# A nanobody against an ABM domain-containing protein

The target is an ABM domain-containing protein from Gammaproteobacteria.

Target sequence: MIIVKGSFPIKEDEQPDALALVQALASASRGERGCLAYEVYLQADAPRVIMVWQQWSNLDALEIHFGSEHVGAFLDAIPDMIDGDVTSARFDVSSMDGDPIVEEVGEIVPMVLADNIILH

Starting nanobody (VHH), numbered sequentially along the chain: DVQLVESGGGLVQPGGSLRLSCAASGDTFNINIMGWYRQAPGKQRELVATISSSLNTLYADSVKGRFTISRDNAKNTVYLQMNSLRPEDTAVYYCNARDTANPVLPKSYWGQGTLVTVSS

Computed backbone of the complex, before any changes:
């Protein structure tokens, strides 16, 4: 499993439009085979920073995602809205069933929760 | 600092065939995705096909079974074999390459385009 996270610092006056673009990308990406999760967050102390959390079943699924039309549409629209460095990280996770990331439950709880849920 | 050069466009009759080529040069180390887009006069640019460095392919529905994308990684070259051409395939065909070093903001590079005209 591959986890990808990213942070998009957005121009103050572009934040609603950029959020709509990232939400559209997330919605289309969830329809892809091998997309296990695609979540959008705002940084609590800096809501102009849009954050994404992605889970892909394997590298092939992530590569197909890179070539998708909805990624292309996002790449055409987002650059002029960015104000700062877009940072990312990629994590290769060997197993979720064998080595769960467990906070308080016996199995992996999806990081995809209702918008108003605060995780600790 | 990635340059893309397309070739192989031209005039062909309906039912005919063409083969497009695109060679990438420059800083190609992280070019994971190569592909073809097309733009007909007065229309939006649309995806035709993409291929990853691992040879994973994606096709637009309108070209499935008629077009075949292939790639020579040693030459940094992508090909599009277009068979059973129709008048609606008439467009400028653009080579696209994506550097995926940043997996949440791939960098796109575009060729200048090659005209394909399908007409009697």
């Amino acid at each position: 499993m591959i986890i990808v996270k990213g942070s998009f610092p957005i121009k103050e006056d572009e934040q609603p439009d950029a959020l709509a673009l990232v939400q559209a990308l997330a919605s289309a990406s969830r329809g892809e085979r091998g997309c296990l999760a695609y979540e959008v967050y705002l940084q609590a102390d800096a809501p102009r920073v849009i954050m994404v959390w992605q889970q892909w079943s394997n590298l092939d699924a992530l590569e197909i995602h890179f070539g998708s039309e909805h990624v292309g549409a996002f790449l055409d629209a987002i650059p002029d809205m960015i104000d700062g460095d877009v940072t990312s990280a990629r994590f290769d996770v060997s197993s979720m069933d064998g080595d769960p990331i467990v906070e308080e439950v016996g199995e992996i709880v999806p990081m995809v929760l209702a918008d108003n849920i605060i995780l600790h | 600092d990635v340059q893309l050069v397309e070739s192989g466009g031209g005039l062909v009759q309906p039912g005919g065939s063409l083969r497009l080529s695109c060679a990438a040069s420059g800083d190609t180390f992280n070019i994971n995705i190569m592909g073809w887009y097309r733009q007909a006069p007065g229309k939006q640019r649309e995806l035709v096909a993409t291929i990853s460095s691992s040879l994973n392919t994606l096709y637009a529905d309108s070209v499935k079974g008629r077009f075949t994308i292939s790639r020579d990684n040693a030459k940094n070259t992508v090909y599009l074999q277009m068979n059973s051409l129709r008048p609606e395939d008439t467009a400028v065909y653009y080579c696209n390459a994506r550097d995926t070093a940043n997996p949440v903001l791939p960098k796109s590079y575009w060729g200048q385009g090659t005209l394909v005209t399908v007409s009697s």

All structures and binding changes described here come from computation, not from experiment.

## CDR1, CDR2 and their neighbours in CDR3

The first mutant combines I33S in the binder's CDR1 with N102S in CDR3, and computed binding goes down. Ile33 rests against the target's Phe66 and Gly67, which the smaller serine hardly reaches. Asn102 hydrogen-bonds to the target's Ser88 and the backbone of Val86, and Ser102 keeps neither bond. Either loss could be responsible. The starting design remains the running best.

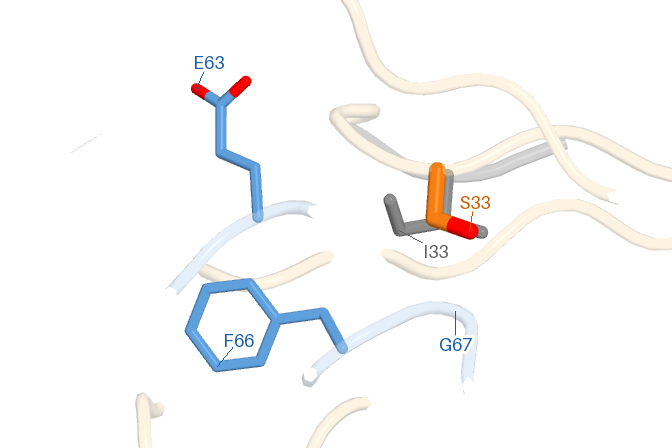
I33S beside target Glu63, Phe66 and Gly67, with the old side chain gray, the new one orange and target residues blue. Here and below, any dashes link polar atoms that lie close in one sampled model; the text follows the consensus of the predictions, so the two can differ.

I33V together with P106L is predicted to bind more tightly. Valine preserves the nonpolar contact with the target's Phe66 and Gly67. In CDR3, Pro106 lies against only the target's Leu75, whereas leucine also reaches Phe66. That extra hydrophobic contact is a plausible source of the gain, although the replacements are not tested separately. Both enter the running best.

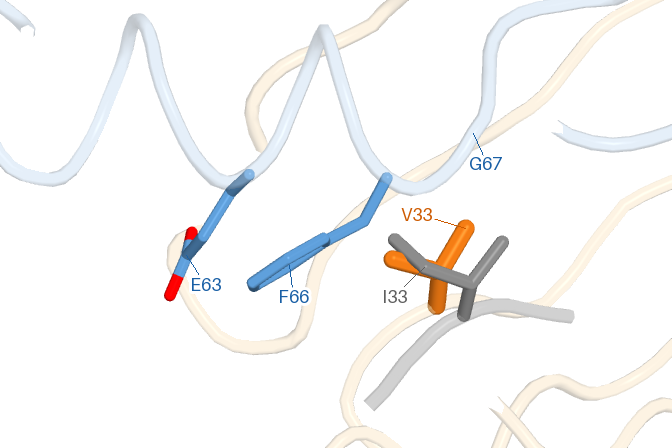
I33V with target Glu63, Phe66 and Gly67.

Pairing S52R with L58Q in CDR2 is expected to reduce affinity greatly, and no reliable bound structure emerges. In the running best, Ser52 sits against the target's Glu63 and hydrogen-bonds to it, while Leu58 only grazes the target. Arginine might seem a natural partner for glutamate, but it may be too long for a place that serine already fills. Neither replacement is kept.

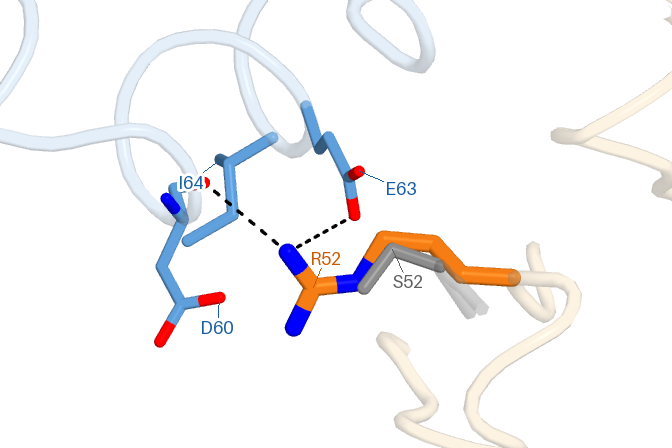
S52R with target Asp60, Glu63 and Ile64.

With T50N and P103L, computed binding is essentially unchanged. Asn50 retains threonine's contact with the target's Gly67 and adds a hydrogen bond to its backbone. Pro103 touches the target's Val4, Phe66 and Ser88; leucine gives up Phe66, reaches Ala89 and Arg90, and forms a backbone hydrogen bond to Ser88. Meanwhile the binder's Asn102 loses its own bond to Ser88. Gains and losses may cancel, and the running best stands.

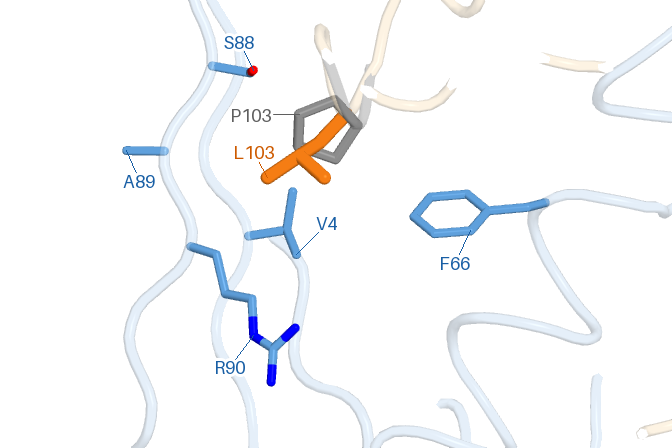
P103L with target Val4, Phe66, Ser88, Ala89 and Arg90.

## CDR3 and CDR2 along the target's strands and helices

The mutant carrying T50A and L105D is predicted to bind far more weakly, and its position on the target is uncertain. Before the change, Thr50 touches the target's Gly67, and Leu105 nestles against the target's Ile82 and Val86. Burying a charged aspartate among nonpolar side chains is usually costly, so L105D is the likelier cause, though T50A may contribute. Both are dropped.

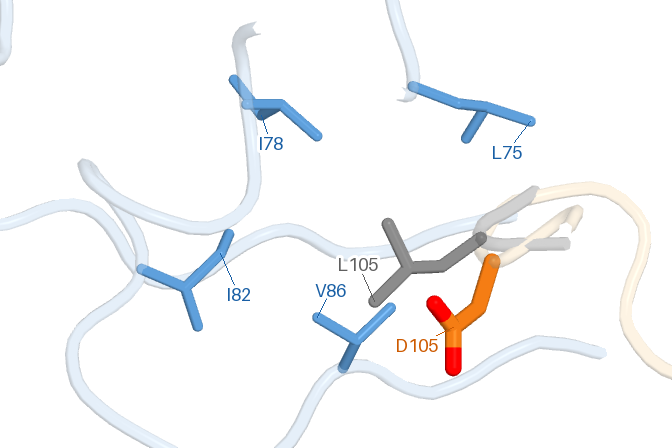
L105D with target Leu75, Ile78, Ile82 and Val86.

Next come S54Y and L106W, and computed binding falls steeply, leaving no dependable model of the complex. Ser54 normally hydrogen-bonds to the target's Glu63, and Leu106 fits against the target's Phe66 and Leu75. Both replacements put large rings where smaller side chains already make contact, so crowding at either site is a reasonable guess. The running best is unchanged.

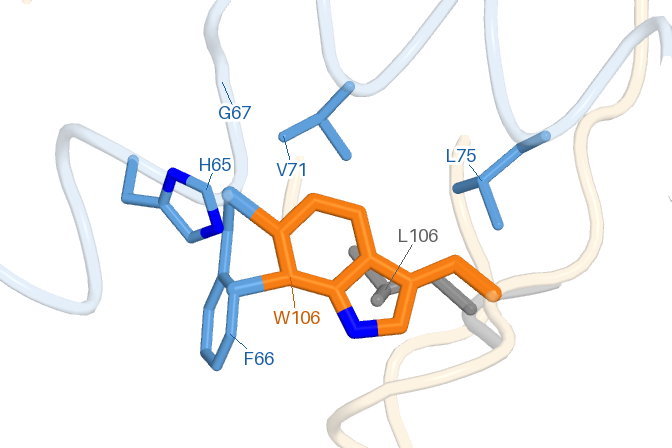
L106W with target His65, Phe66, Gly67, Val71 and Leu75.

T100H plus V104T is expected to reduce affinity sharply, and the binding arrangement cannot be predicted with confidence. In the running best, Thr100 leans on the target's Phe66, and Val104 covers Gly6 and Phe8 on a target strand. Threonine has nearly valine's shape but brings a hydroxyl to this nonpolar patch, while histidine adds bulk beside Phe66. Either might be unfavorable, and the pair is set aside.

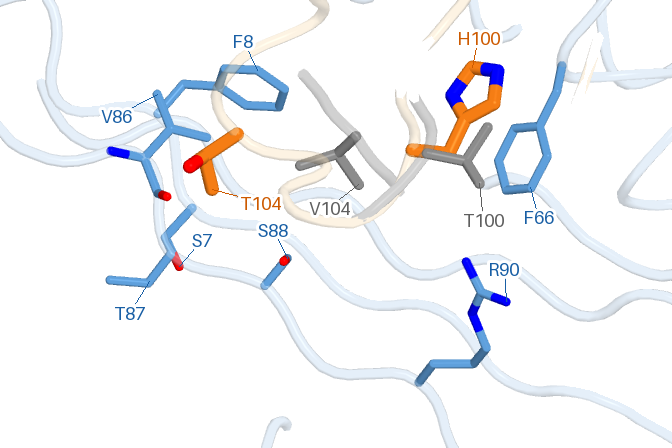
V104T and T100H, laid onto the earlier design's pose, with target Phe8, Phe66, Val86, Ser88 and Arg90.

When S54E accompanies P103W, computed binding goes down. Glu54 loses serine's hydrogen bond to the target's Glu63 and brings a negative charge near that residue and Asp60, which probably repel it. Trp103 contacts the target's Phe66, Ala89 and Arg90 and makes the backbone bond to Ser88, but lacks proline's contact with Val4. The costs cannot be separated, and neither replacement is carried forward.

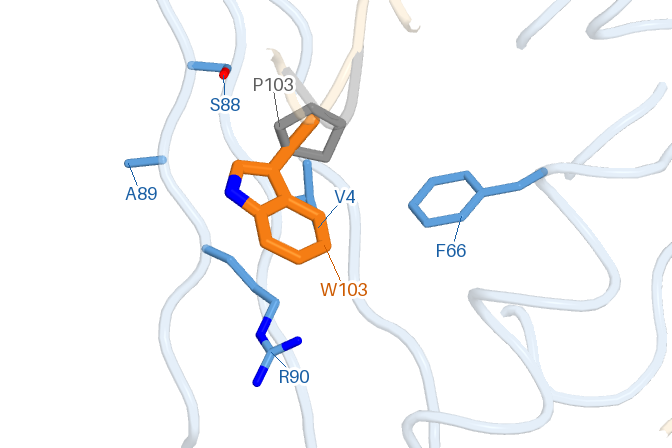
P103W with target Val4, Phe66, Ser88, Ala89 and Arg90.

L105G alone is predicted to bind much more weakly, with no trustworthy placement on the target. Glycine removes the side chain that meets the target's Ile82 and Val86, and it also makes the loop more flexible. This single replacement suggests that Leu105 is a hydrophobic anchor, since the loss occurs even without an added charge. The leucine stays.

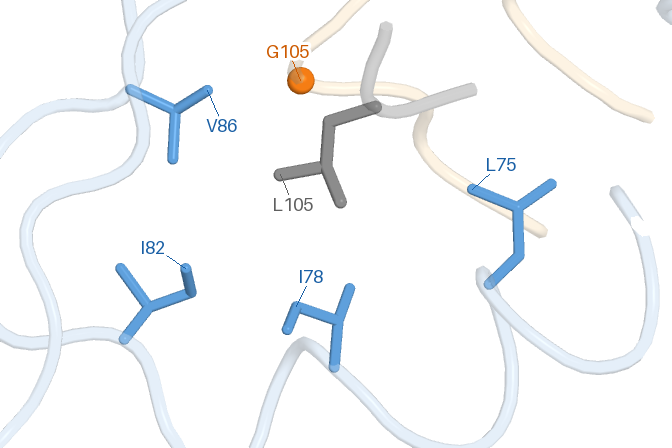
L105G with target Leu75, Ile78, Ile82 and Val86.

Combining N102G with the reversion L106P sends computed binding far down. Gly102 lacks asparagine's hydrogen bonds to the target's Val86 and Ser88, and Pro106 keeps the target's Leu75 but no longer reaches Phe66. The binder shifts, and its Pro103 leaves the target's Val4 and Phe66. Support for CDR3 seems to weaken in several places at once, and the mutant is discarded.

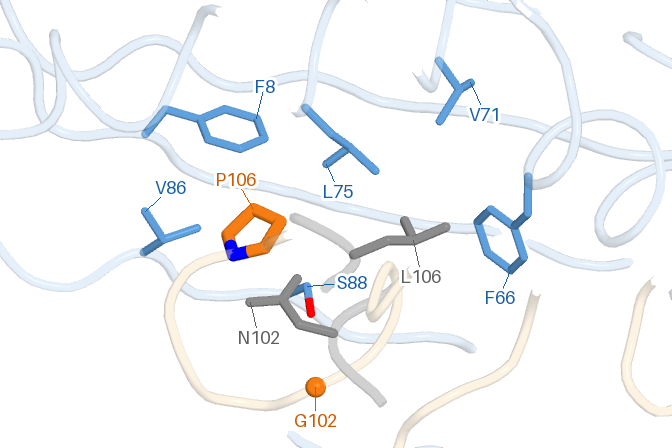
L106P and N102G with target Phe8, Phe66, Val71, Leu75, Val86 and Ser88.

R98K with L105S is expected to reduce affinity severely, and the modelled complex is unreliable. Arg98 ordinarily hydrogen-bonds to the target's backbone at Phe66 and Ser68. Lysine keeps the charge but lacks the broad guanidinium group suited to such bridging. However, serine also removes the nonpolar bulk of Leu105, which could explain the result by itself, as L105G suggests. The running best holds.

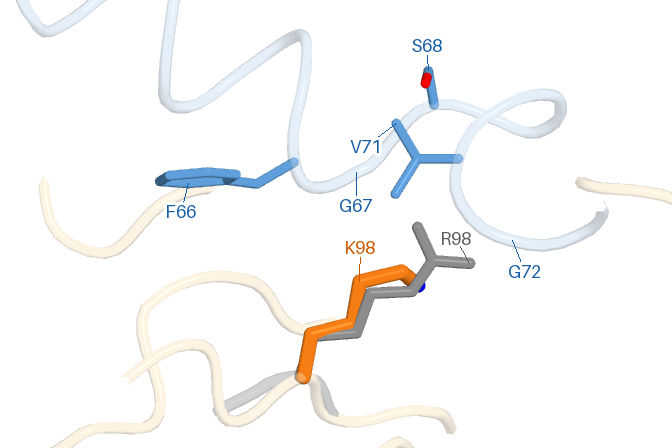
R98K, laid onto the earlier design's pose, with target Phe66, Gly67, Ser68, Val71 and Gly72.

The aromatic pair N102Y and V104W is predicted to bind far more weakly. Tyr102 lies against the target's Ser88 without asparagine's hydrogen bonds. Trp104 leaves the Gly6 and Phe8 patch that valine covers and merely brushes the target's Val86 and Thr87, as if too large to settle there. The binder's Thr50 and Arg98 gain bonds to the backbone of target Gly67, but these apparently do not compensate. Neither replacement is retained.

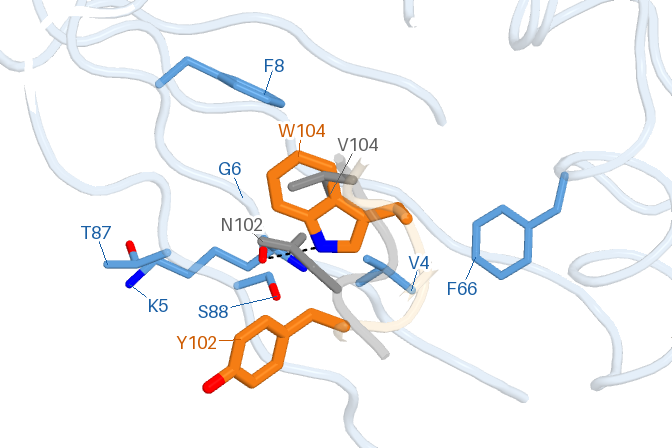
V104W and N102Y with target Val4, Lys5, Gly6, Phe8, Phe66, Thr87 and Ser88.

For N56H with T100W, computed binding drops a long way. His56 still touches the target's Asp60 and Ile64 but loses asparagine's hydrogen bond to Asp60. Trp100 extends threonine's contact with the target's Phe66 to Leu59 and Arg90, while the binder's Arg98 loses its bond to the backbone of target Ser68. The wider contact may come at the expense of well-placed polar bonds. The running best is kept.

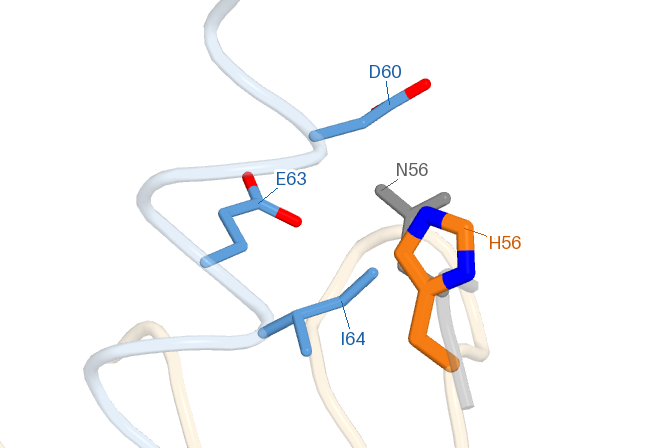
N56H with target Asp60, Glu63 and Ile64.

## CDR3 beside target Leu75

The single replacement L106I is expected to reduce affinity greatly. Isoleucine touches the target's Phe66 and Leu75 just as leucine does, so the contacts do not explain the loss. Isoleucine branches closer to the backbone, which might strain the loop or change the fit. Leu106 stays in the running best.

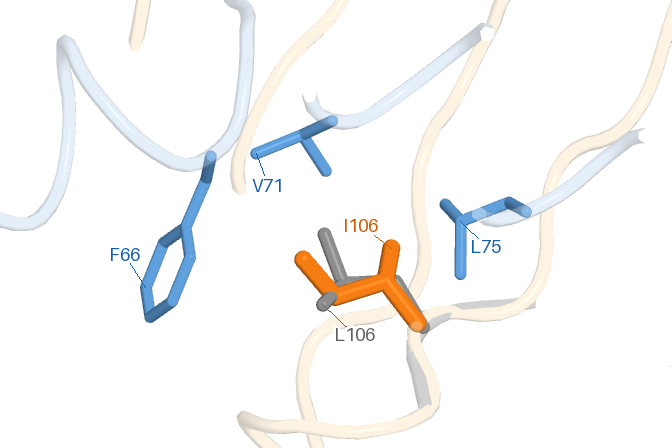
L106I with target Phe66, Val71 and Leu75.

With S108Q alone, computed binding goes up. Ser108 has no lasting contact with the target, whereas the longer glutamine lies against the target's Leu75 and hydrogen-bonds to Asp76. Its methylene groups suit the leucine and its amide suits the carboxylate, which probably accounts for the gain. Gln108 joins Val33 and Leu106 in the running best.

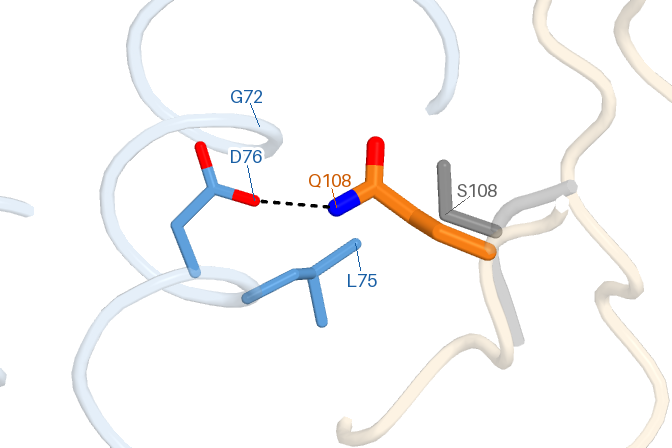
S108Q with target Gly72, Leu75 and Asp76.

## The target's Phe66 helix and Ser88 strand

The reversion V33I, made together with N102L, is predicted to bind much more weakly. Ile33 meets the target's Phe66 and Gly67, as valine does. Leu102 lies along the target's Val86, Thr87 and Ser88, but its side chain cannot hydrogen-bond, and the binder's Pro103 loses contact with the target's Val4 and Ser88. Position 102 is the stronger suspect, since every mutant lacking its asparagine has lower computed binding, though always alongside another change. Both replacements are dropped.

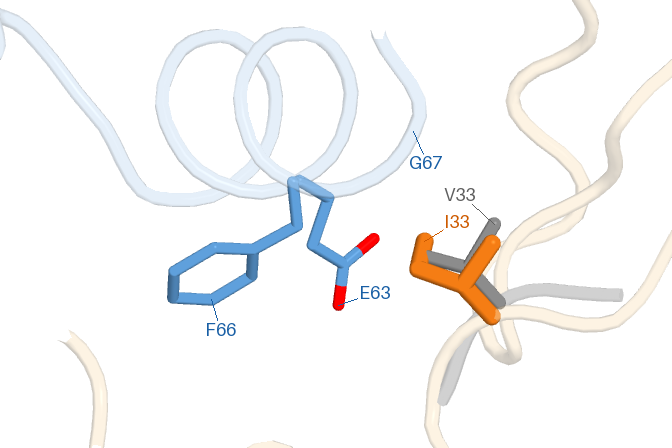
V33I with target Glu63, Phe66 and Gly67.

L58V combined with P103I is expected to enhance affinity. Leu58 only skims the target's Gly67 and Ser68, whereas Val58 settles against Ile64. Ile103 keeps proline's contacts with the target's Val4 and Phe66, adds Arg90, and forms a backbone hydrogen bond to Ser88, probably because it has the amide hydrogen that proline lacks. Leucine and tryptophan make that bond too, but each gives up Val4 or Phe66. The binder's Leu105 loses target Ile82 while retaining Val86. Either replacement may supply the gain, and both are carried forward.

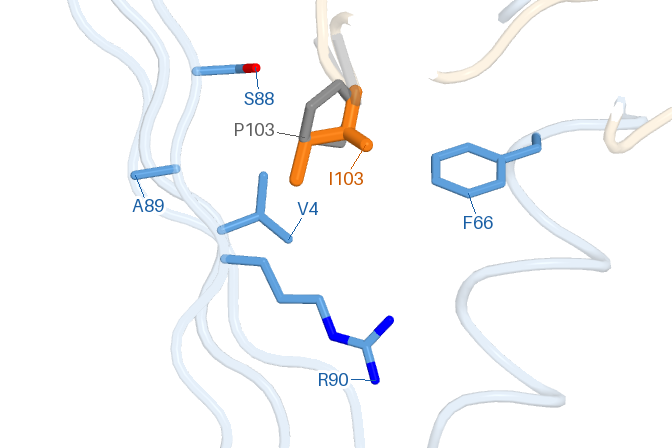
P103I with target Val4, Phe66, Ser88, Ala89 and Arg90.

## The whole interface

The best design overall carries I33V, L58V, P103I, P106L and S108Q. It is predicted to bind far more tightly than the starting nanobody, and its interface is modelled with confidence.

Final sequence: DVQLVESGGGLVQPGGSLRLSCAASGDTFNINVMGWYRQAPGKQRELVATISSSLNTVYADSVKGRFTISRDNAKNTVYLQMNSLRPEDTAVYYCNARDTANIVLLKQYWGQGTLVTVSS

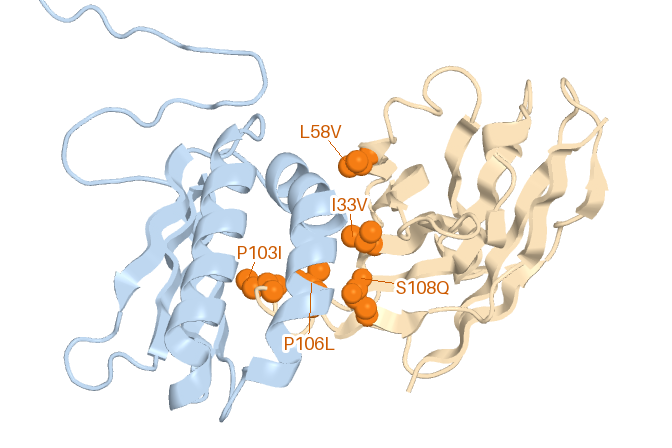
The final complex, with the target pale blue, the binder pale orange and side chains that differ from the start as orange spheres.

The predictions favor a CDR3 that lays medium-sized hydrophobic side chains across the target's strands and helices. Ile103 meets the target's Val4, Phe66 and Arg90, Val104 covers Gly6 and Phe8, Leu105 rests on Val86, and Leu106 spans Phe66 and Leu75. The binder's Val33 and Val58 add compact nonpolar contacts at target Phe66 and Ile64, respectively.

Around this core, the predictions favor polar groups that reach specific partners. Asn32, Ser52, Ser54 and Asn56 gather around the target's Glu63, with Asn56 also bonding to Asp60. Arg98 holds the target backbone at Phe66 and Ser68, Asn102 bonds to Val86 and Ser88, and Gln108 and the framework's Arg45 engage Asp76.

The clearest changes to avoid are stripping the side chain from Leu105 and exchanging Leu106 for isoleucine. With less certainty, because the evidence comes from paired replacements, the predictions also disfavor replacing Asn102, making positions 104 or 105 polar, placing an acid near the target's Asp60 and Glu63, and putting bulky side chains at binder positions 52, 54, 100, 104 or 106.